Design review of a nanobody against a DUF3253 domain-containing protein

The target was a DUF3253 domain-containing protein from Alphaproteobacteria.

Target sequence: MADGSKTECRTPTPGRDGATRIPTWKFDALRAAILDAVGAAGGTGLPFADLPAEVATRLDDTLRAKLGSVSWHTTTVKLELEVRGELARLPGSGPQRLVLA

Starting nanobody, numbered sequentially along the chain: EVQLVESGGGLVQPGGSLRLSCAASGRTDSIYYMAWYRQAPGKGRELVAGIGLFGRAKYADSVKGRFTISRDNAKNTLYLQMNSLRPEDTAVYYCAASDRALSTDRAVLPEGYDYWGQGTLVTVSS

Backbone model:
Amino acid sequence: MADGSKTECRTPTPGRDGATRIPTWKFDALRAAILDAVGAAGGTGLPFADLPAEVATRLDDTLRAKLGSVSWHTTTVKLELEVRGELARLPGSGPQRLVLA
Amino acid sequence: EVQLVESGGGLVQPGGSLRLSCAASGRTDSIYYMAWYRQAPGKGRELVAGIGLFGRAKYADSVKGRFTISRDNAKNTLYLQMNSLRPEDTAVYYCAASDRALSTDRAVLPEGYDYWGQGTLVTVSS
């Protein structure tokens, strides 16, 4: 464990105070899995509804056991990646689809 | 900066096999996507195979079923196992890497890769 460091995970909502902080090793693992999953879907985008399942397939059994909730961590990290500009939503009024920014 | 060094090229008979390696050094902890490209005499550089951090691989149609790309993330090394080699596989093979995730659409474009090796020559003589 790299000294117990934590990473701030913000939301793209303007004016929101406070952010969730999670251990950096969780953030790094989730970021890598999310970016790979979204990249694999290409320009047509990955439905957000499918993201937690795609992320789960990329985590080894040890990490899955330590996370507790894959869905919660996936959403938490995904929102920070949008703030960072590493992910983007495709335009439209339908269900959210994700692409690499 | 990342440095890429290919090895394993050489002269081989048709039907033979070779295994190419590409060792990455430098700032390797964020290398996300890696690929093999090749350039035959008189042709442009073309994607042979690419692989993401989690092992999802893509292959050019011309090599599918004969070549296998893999990576060892702990060693920061990319491999290409080439089986059933044909004279048309003769080319200089290049290792390429990106420290950004690439969509599958962009992974076929050389412009998506920031780091390139010097190349290793594979000659398949008939």
């Amino acid at each position: 464990m790299a000294d117990g460091s934590k990473t701030e995970c913000r939301t793209p909502t303007p004016g929101r105070d406070g952010a969730t902080r999670i251990p950096t090793w969780k953030f790094d693992a989730l970021r890598a899995a999310i970016l790979d999953a979204v990249g694999a879907a290409g320009g047509t985008g990955l439905p957000f509804a499918d993201l937690p399942a795609e992320v789960a397939t990329r985590l080894d059994d040890t990490l899955r056991a330590k996370l507790g909730s894959v869905s919660w961590h996936t959403t938490t990290v995904k929102l920070e990646l949008e703030v960072r500009g590493e992910l983007a939503r495709l335009p439209g009024s339908g269900p959210q689809r994700l692409v690499l920014a | 900066e990342v440095q890429l060094v290919e090895s394993g090229g050489g002269l081989v008979q048709p039907g033979g096999s070779l295994r190419l390696s590409c060792a990455a050094s430098g700032r390797t902890d964020s290398i996300y996507y890696m690929a093999w490209y090749r350039q035959a005499p008189g042709k442009g550089r073309e994607l042979v195979a690419g692989i993401g951090l989690f092992g999802r691989a893509k292959y050019a149609d011309s090599v599918k079923g004969r070549f296998t790309i893999s990576r060892d993330n702990a060693k920061n090394t990319l491999y290409l196992q080439m089986n059933s080699l044909r004279p048309e596989d003769t080319a200089v093979y290049y290792c390429a890497a990106s420290d950004r995730a690439l969509s599958t659409d962009r992974a076929v474009l050389p412009e998506g890769y920031d780091y390139w090796g010097q190349g290793t020559l594979v000659t398949v003589s008939s």

All structures and effects on binding described here came from computation, and none was measured.

Round 1 changed Arg56 to Pro in the nanobody's CDR2. The arginine formed a salt bridge with target Glu54 and lay against target Arg58, despite their like charges. The variant ranked worse than the starting design. It could not be placed reliably on the target, perhaps because proline both removed the charge pairing and constrained the loop's backbone.

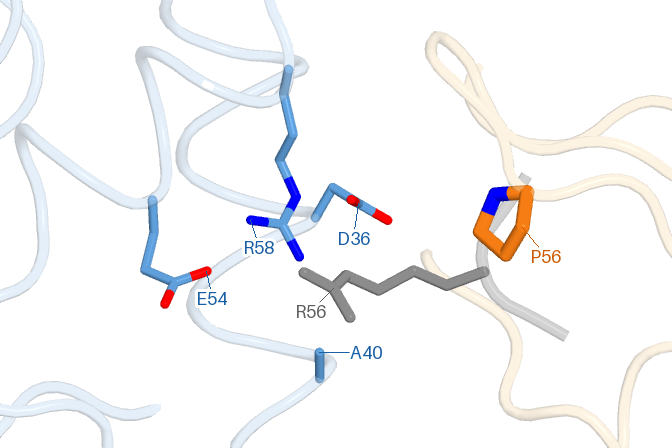
Arg56 to Pro, with the old side chain in gray, the new one in orange, and target Asp36, Ala40, Glu54 and Arg58 in blue. Each close-up shows one of several predicted models, with close polar atoms joined by dashes; the text goes by what most predictions agree on, which may be fewer bonds.

Round 2 returned to the start and combined Thr104 to Pro with Asp105 to Arg in CDR3. Thr104 made a backbone-to-backbone hydrogen bond with target Gly39 and rested on Ala40, while Asp105 only grazed target Gly42 and Gly43. Predicted affinity fell, and no dependable pose emerged. Proline's lack of an amide hydrogen could have cost the backbone bond, but the charge reversal may also have contributed.

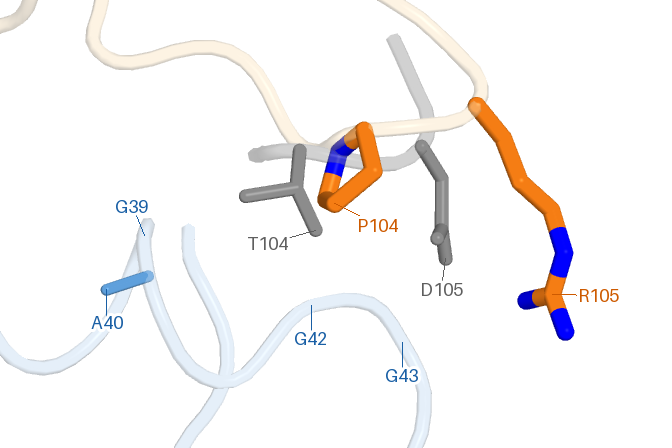
Thr104 to Pro and Asp105 to Arg, overlaid on the earlier pose beside target Gly39, Ala40, Gly42 and Gly43.

Round 3 paired Ala101 to Gly with Asp114 to Arg, both in CDR3. The alanine sat against target Leu35, and the aspartate had no lasting contact with the target. The modelled interaction got weaker, leaving the binding geometry uncertain. Loss of a small hydrophobic contact was a plausible cause, although this round could not separate the two mutations.

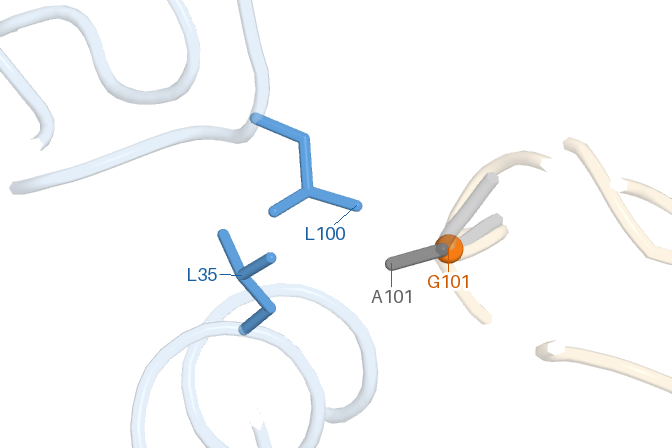
Ala101 to Gly, overlaid on the earlier pose near target Leu35 and Leu100.

In round 4, the mutation was Leu102 to Tyr, at a CDR3 position that lightly brushed target Gly39 and Leu100. It was predicted to destabilize the complex. There was no trustworthy structure to inspect, but a larger, rigid ring may have been hard to fit beside the target helix.

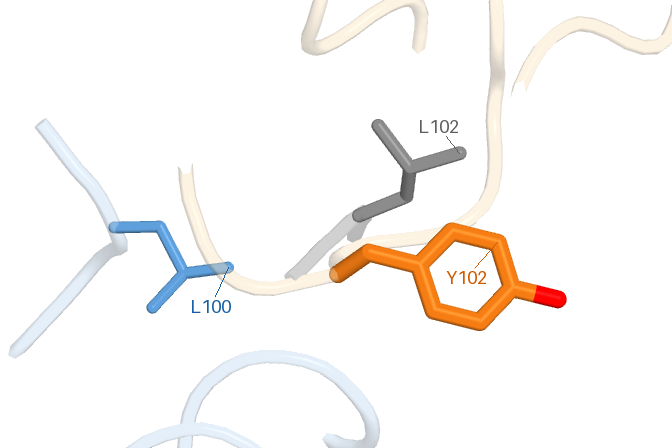
Leu102 to Tyr beside target Leu100.

Round 5 changed the neighboring Ser103 to Gly. The serine made only glancing contact with target Gly39, Gly42 and Leu100. This variant ranked worse, and its placement was unresolved. Since so little contact was at stake, extra flexibility in CDR3 offered one possible explanation.

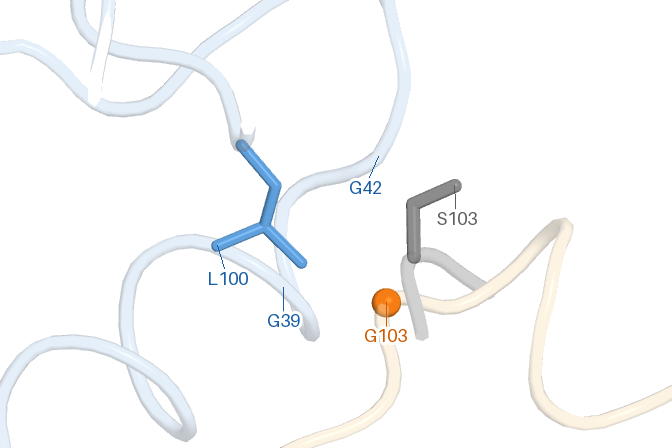
Ser103 to Gly near target Gly39, Gly42 and Leu100.

Round 6 made the nanobody's Ala101 to Gly mutation alone, removing the methyl group that touched target Leu35. Predicted affinity dropped, with no reliable pose. The glycine was thus unfavorable even without the charge reversal of round 3, probably because it gave up hydrophobic contact and loosened the loop.

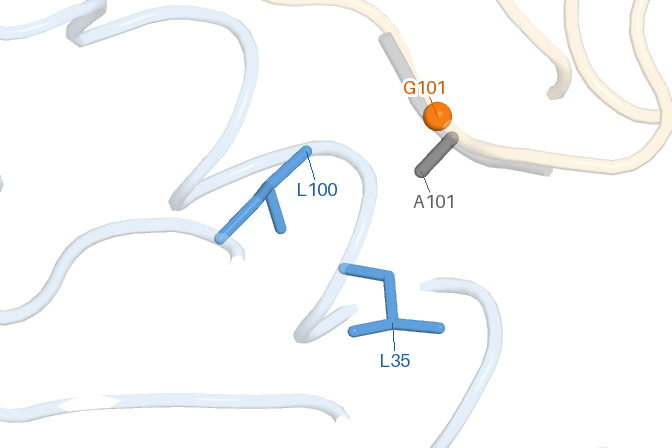
Ala101 to Gly, superimposed on the earlier pose with target Leu35 and Leu100.

Round 7 combined Tyr32 to Asn in CDR1 with Asp105 to Ile in CDR3. The tyrosine lay over target Ala32 and Asp36 and hydrogen-bonded to their backbone, while the aspartate skimmed target Gly42 and Gly43. The pair weakened the modelled interaction and gave no clear binding mode. Asparagine probably could not cover the helix as a ring did, though its effect was not isolated.

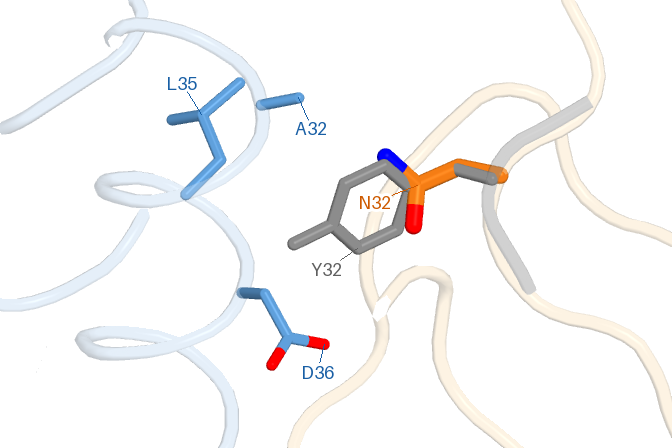
Tyr32 to Asn, overlaid on the earlier pose against target Ala32, Leu35 and Asp36.

Round 8 changed Gly52 to Ser in CDR2, where the glycine had scarcely reached target Asp36. Predicted affinity rose sharply, and this variant replaced the start as the parent sequence. The new serine hydrogen-bonded to Asp36. Nearby, the nanobody's Arg56 shifted its packing from target Arg58 to Ala40, and its salt bridge was now with Asp36. The likely reason for the gain was that a short hydroxyl side chain gave the target's carboxylate a partner without crowding the helix.

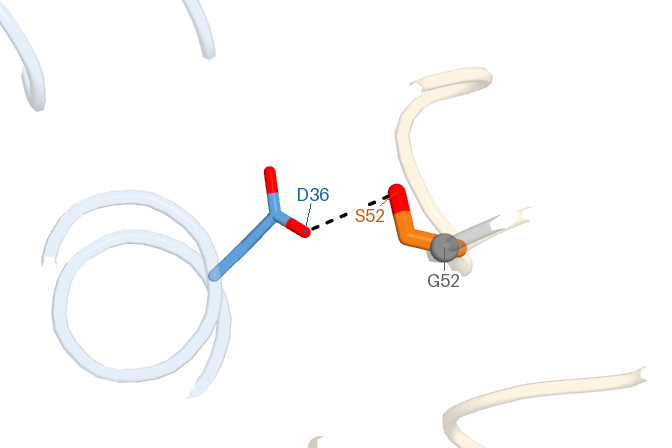
Gly52 to Ser beside target Asp36.

Round 9 introduced Phe54 to Trp and Arg56 to Trp in CDR2. Phe54 covered target Ala32, Ala33, Asp36 and Arg58, while Arg56 paired with target Asp36 and leaned on Ala40. The result ranked far worse than the parent sequence and could not be positioned with confidence. Two bulky indoles may have overfilled the site, and neither could replace the arginine's positive charge.

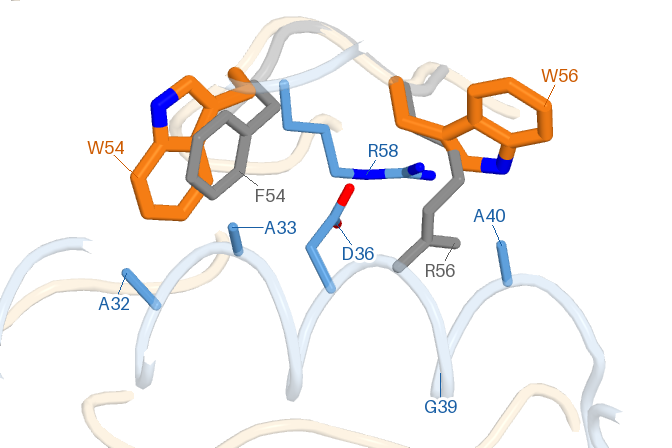
Phe54 to Trp and Arg56 to Trp, overlaid on the earlier pose around target Ala32, Ala33, Asp36, Ala40 and Arg58.

Round 10 joined Ser52 to Asn in CDR2 with Arg106 to Phe in CDR3. The serine hydrogen-bonded to target Asp36, and the arginine to the backbone of the target's last two residues, Leu100 and Ala101. The modelled interaction became much weaker, with no settled pose. Phenylalanine's side chain cannot donate those bonds, and asparagine may have been too long for the serine's place, so either could have been responsible.

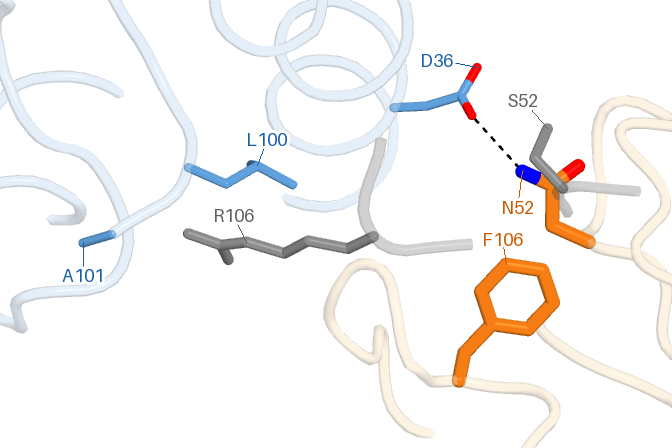
Ser52 to Asn and Arg106 to Phe with target Asp36, Leu100 and Ala101.

Round 11 changed Ala57 to Thr in CDR2 and Gly112 to Glu in CDR3. Neither original residue touched the target consistently. The variant ranked better, and both mutations were carried into the parent sequence. The new residues made no persistent contact either, so the interface did not explain the gain, and neither could be credited alone.

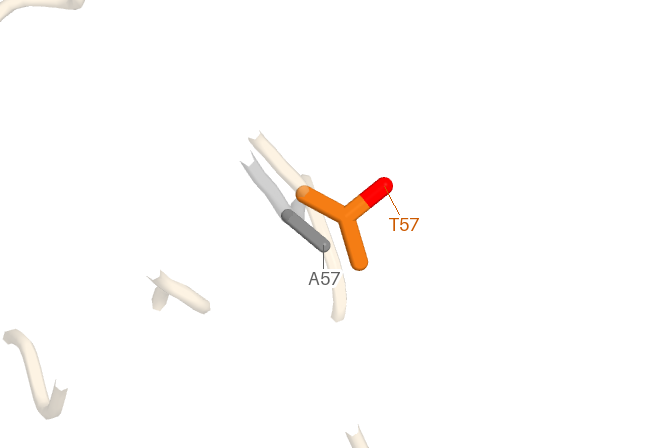
Ala57 to Thr, with no target residue near enough to draw.

Round 12 combined Tyr32 to Leu with Arg56 to Glu in the nanobody. By then the tyrosine hydrogen-bonded to target Arg31 and rested on Ala32, while the arginine still contacted target Asp36 and Ala40. Predicted affinity fell. The nanobody adopted a different pose, with Leu32 against target Phe48 and Thr75, and Glu56 hydrogen-bonded to target Ser71. Repulsion between the glutamate and target Asp36, loss of the ring, or both may have disfavored the earlier arrangement.

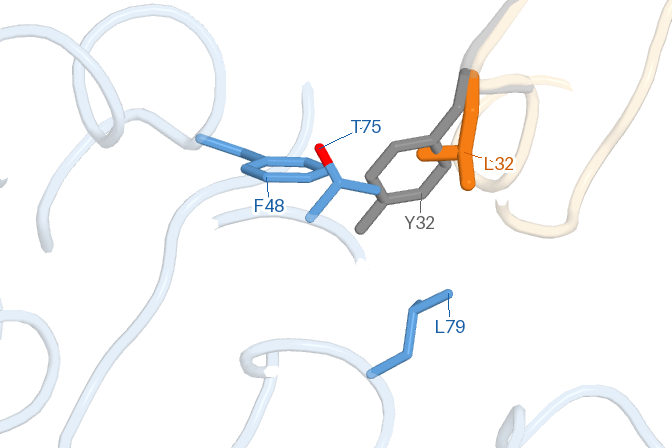
Tyr32 to Leu, with the earlier nanobody overlaid on the new pose near target Phe48, Thr75 and Leu79.

In round 13, CDR3 received Asp99 to Ser and Ala101 to Gly. Asp99 had no regular partner on the target, and Ala101 touched target Leu35. Together they were predicted to destabilize the complex greatly. Ser99 just reached target Arg31, and Gly101 only grazed target Leu35 and Leu100. The nanobody's Tyr32 gained packing against target Arg31 and Leu35, but its Thr104 lost the backbone bond to target Gly39. This suggested that Ala101 helped seat the loop, consistent with round 6, though the serine may have mattered too.

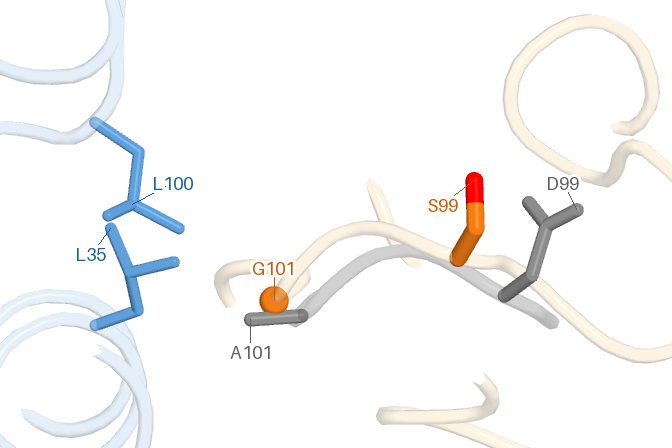
Ala101 to Gly and Asp99 to Ser with target Leu35 and Leu100.

Round 14 changed Ser103 to Leu in CDR3, where the serine now sat against target Gly39. The variant ranked far worse and yielded no credible pose. A glycine on a helix lets a partner approach closely, and leucine was probably too large to preserve that approach.

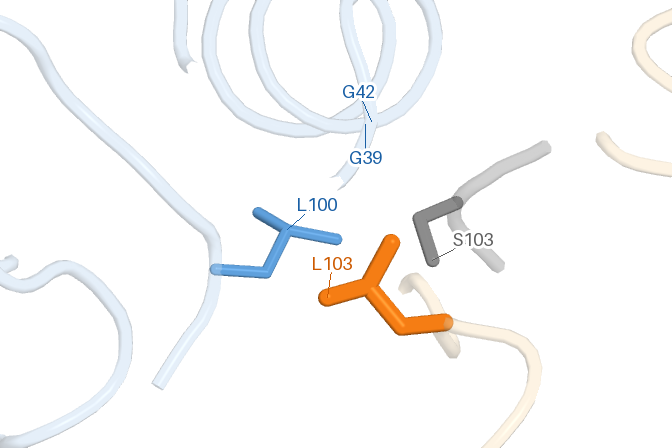
Ser103 to Leu near target Gly39, Gly42 and Leu100.

Round 15 tested the nanobody's Asp105 to Arg mutation by itself. The aspartate had only marginal contact with target Gly42 and Gly43. Predicted affinity fell steeply, and the pose was uncertain. Those faint contacts did not account for so large a loss, although a long, positive side chain may have suited this spot poorly.

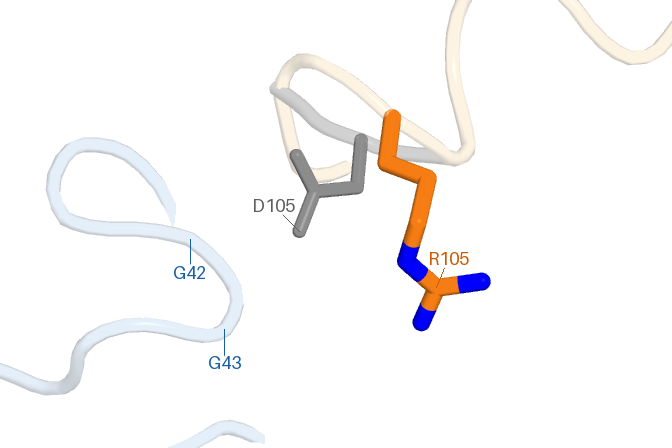
Asp105 to Arg, overlaid on the earlier pose beside target Gly42 and Gly43.

Round 16 paired Arg56 to Met in CDR2 with Ala101 to Ile in CDR3. The arginine bridged to target Asp36 and touched Ala40, and the alanine met target Leu35. The modelled interaction weakened greatly. Met56 lay against target Arg58, and Ile101 reached target Ala32 as well as Leu35. The nanobody's Thr104 gained contact with target Ala40, but its Tyr32 lost hold of target Arg31 and Ala32. The added hydrophobic contact apparently did not make up for the missing salt bridge, and isoleucine may have displaced the tyrosine.

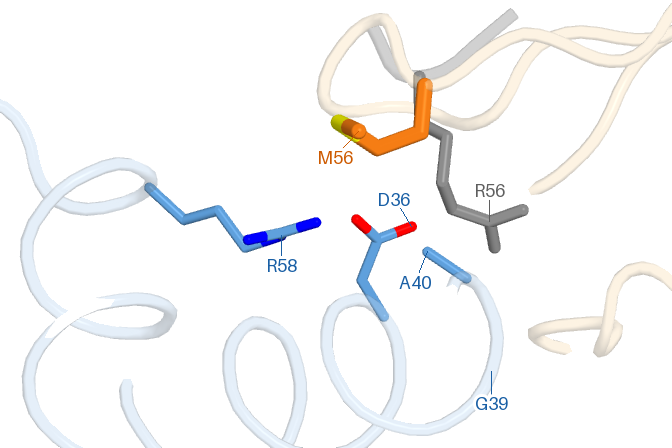
Arg56 to Met among target Asp36, Gly39, Ala40 and Arg58.

Round 17 combined Tyr32 to Phe in CDR1 with Ser103 to Ala in CDR3. The tyrosine hydrogen-bonded to target Arg31 and covered Ala32, while the serine touched target Gly39. The pair was predicted to stabilize the complex and entered the parent sequence. Phe32 lay across target Ala32 and Asp36, and Ala103 kept the Gly39 contact. Each mutation removed a hydroxyl while keeping the general shape, which may have lowered the cost of burial, but their shares of the gain were unknown.

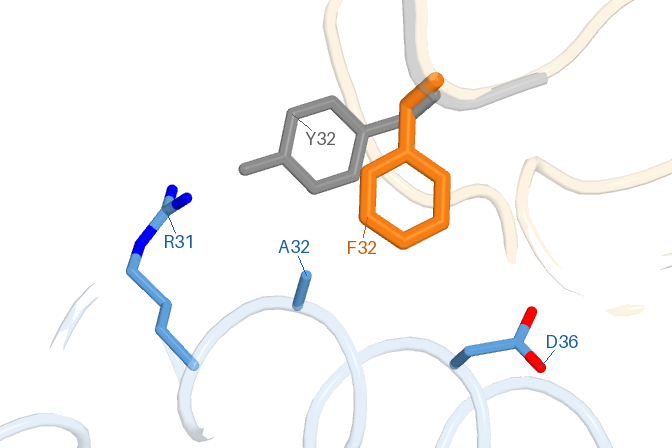
Tyr32 to Phe beside target Arg31, Ala32 and Asp36.

Round 18 changed Phe54 to Ile, replacing the CDR2 ring that spanned target Ala32, Ala33, Asp36 and Arg58. It ranked worse than the parent sequence. Isoleucine kept the other contacts but missed Ala33. The nanobody's Phe32 also shifted from target Asp36 to Leu35, while its Arg56 settled against Asp36. A flat ring probably covered the alanine patch better than a shorter, branched side chain.

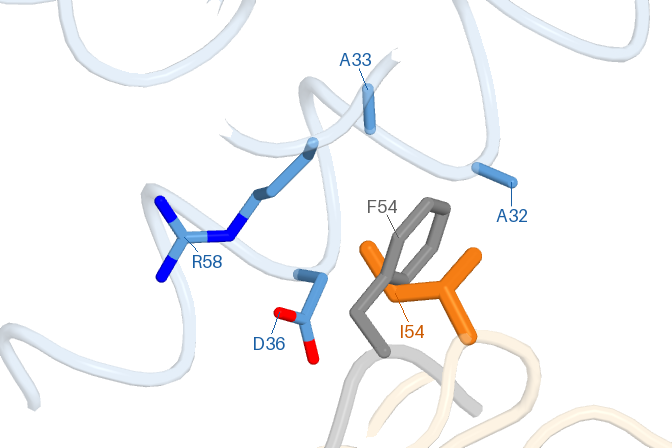
Phe54 to Ile with target Ala32, Ala33, Asp36 and Arg58.

Round 19 changed Asp105 to Ile in CDR3. In this parent sequence, the aspartate rested on target Gly42 and hydrogen-bonded to the backbone of Gly43. Predicted affinity dropped sharply, and no convincing pose remained. Isoleucine's side chain cannot accept a hydrogen bond, and together with the arginine result this suggested a preference for a short, acidic residue beside the target loop.

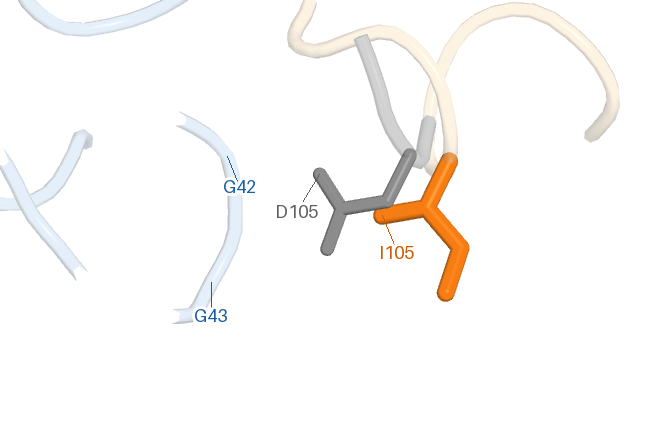
Asp105 to Ile beside target Gly42 and Gly43.

The best design overall came from round 17 and ranked far better than the start, with a confidently predicted interface. It carried Tyr32 to Phe, Gly52 to Ser, Ala57 to Thr, Ser103 to Ala and Gly112 to Glu.

Final nanobody: EVQLVESGGGLVQPGGSLRLSCAASGRTDSIFYMAWYRQAPGKGRELVAGISLFGRTKYADSVKGRFTISRDNAKNTLYLQMNSLRPEDTAVYYCAASDRALATDRAVLPEEYDYWGQGTLVTVSS

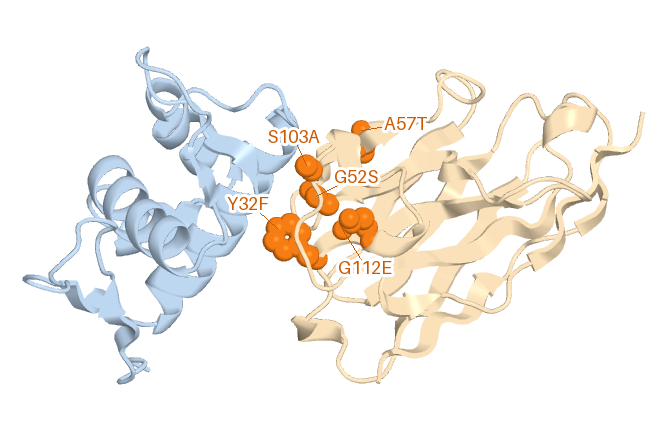
The whole final complex, with the target in pale blue, the nanobody in pale orange and the side chains that differ from the start as orange spheres.

The predictions favored a binder built around target Asp36, with a small hydrogen-bond donor at nanobody position 52 and an arginine at 56 to pair with its charge. Ser52 had the clearest support, as it produced a large predicted gain alone. Aromatic rings at nanobody positions 32 and 54, both phenylalanine in the best design, covered the helix around target Ala32 and Ala33. In CDR3, the models preferred small side chains at 101 and 103, against target Leu35 and Gly39. They also kept Thr104 bonded through its backbone to target Gly39, and Asp105 against the target's Gly42 and Gly43. The nanobody's Thr57 and Glu112 were favored as a pair, for reasons the contacts did not reveal.

The predictions argued against glycine at nanobody position 101 or 103, added bulk at 102 or 103, isoleucine at 54, proline at 56, and arginine or isoleucine at 105. Every other variant that gave up Arg56 also ranked worse, as did those replacing Asp99, Thr104 or Arg106, but that evidence came only from paired mutations.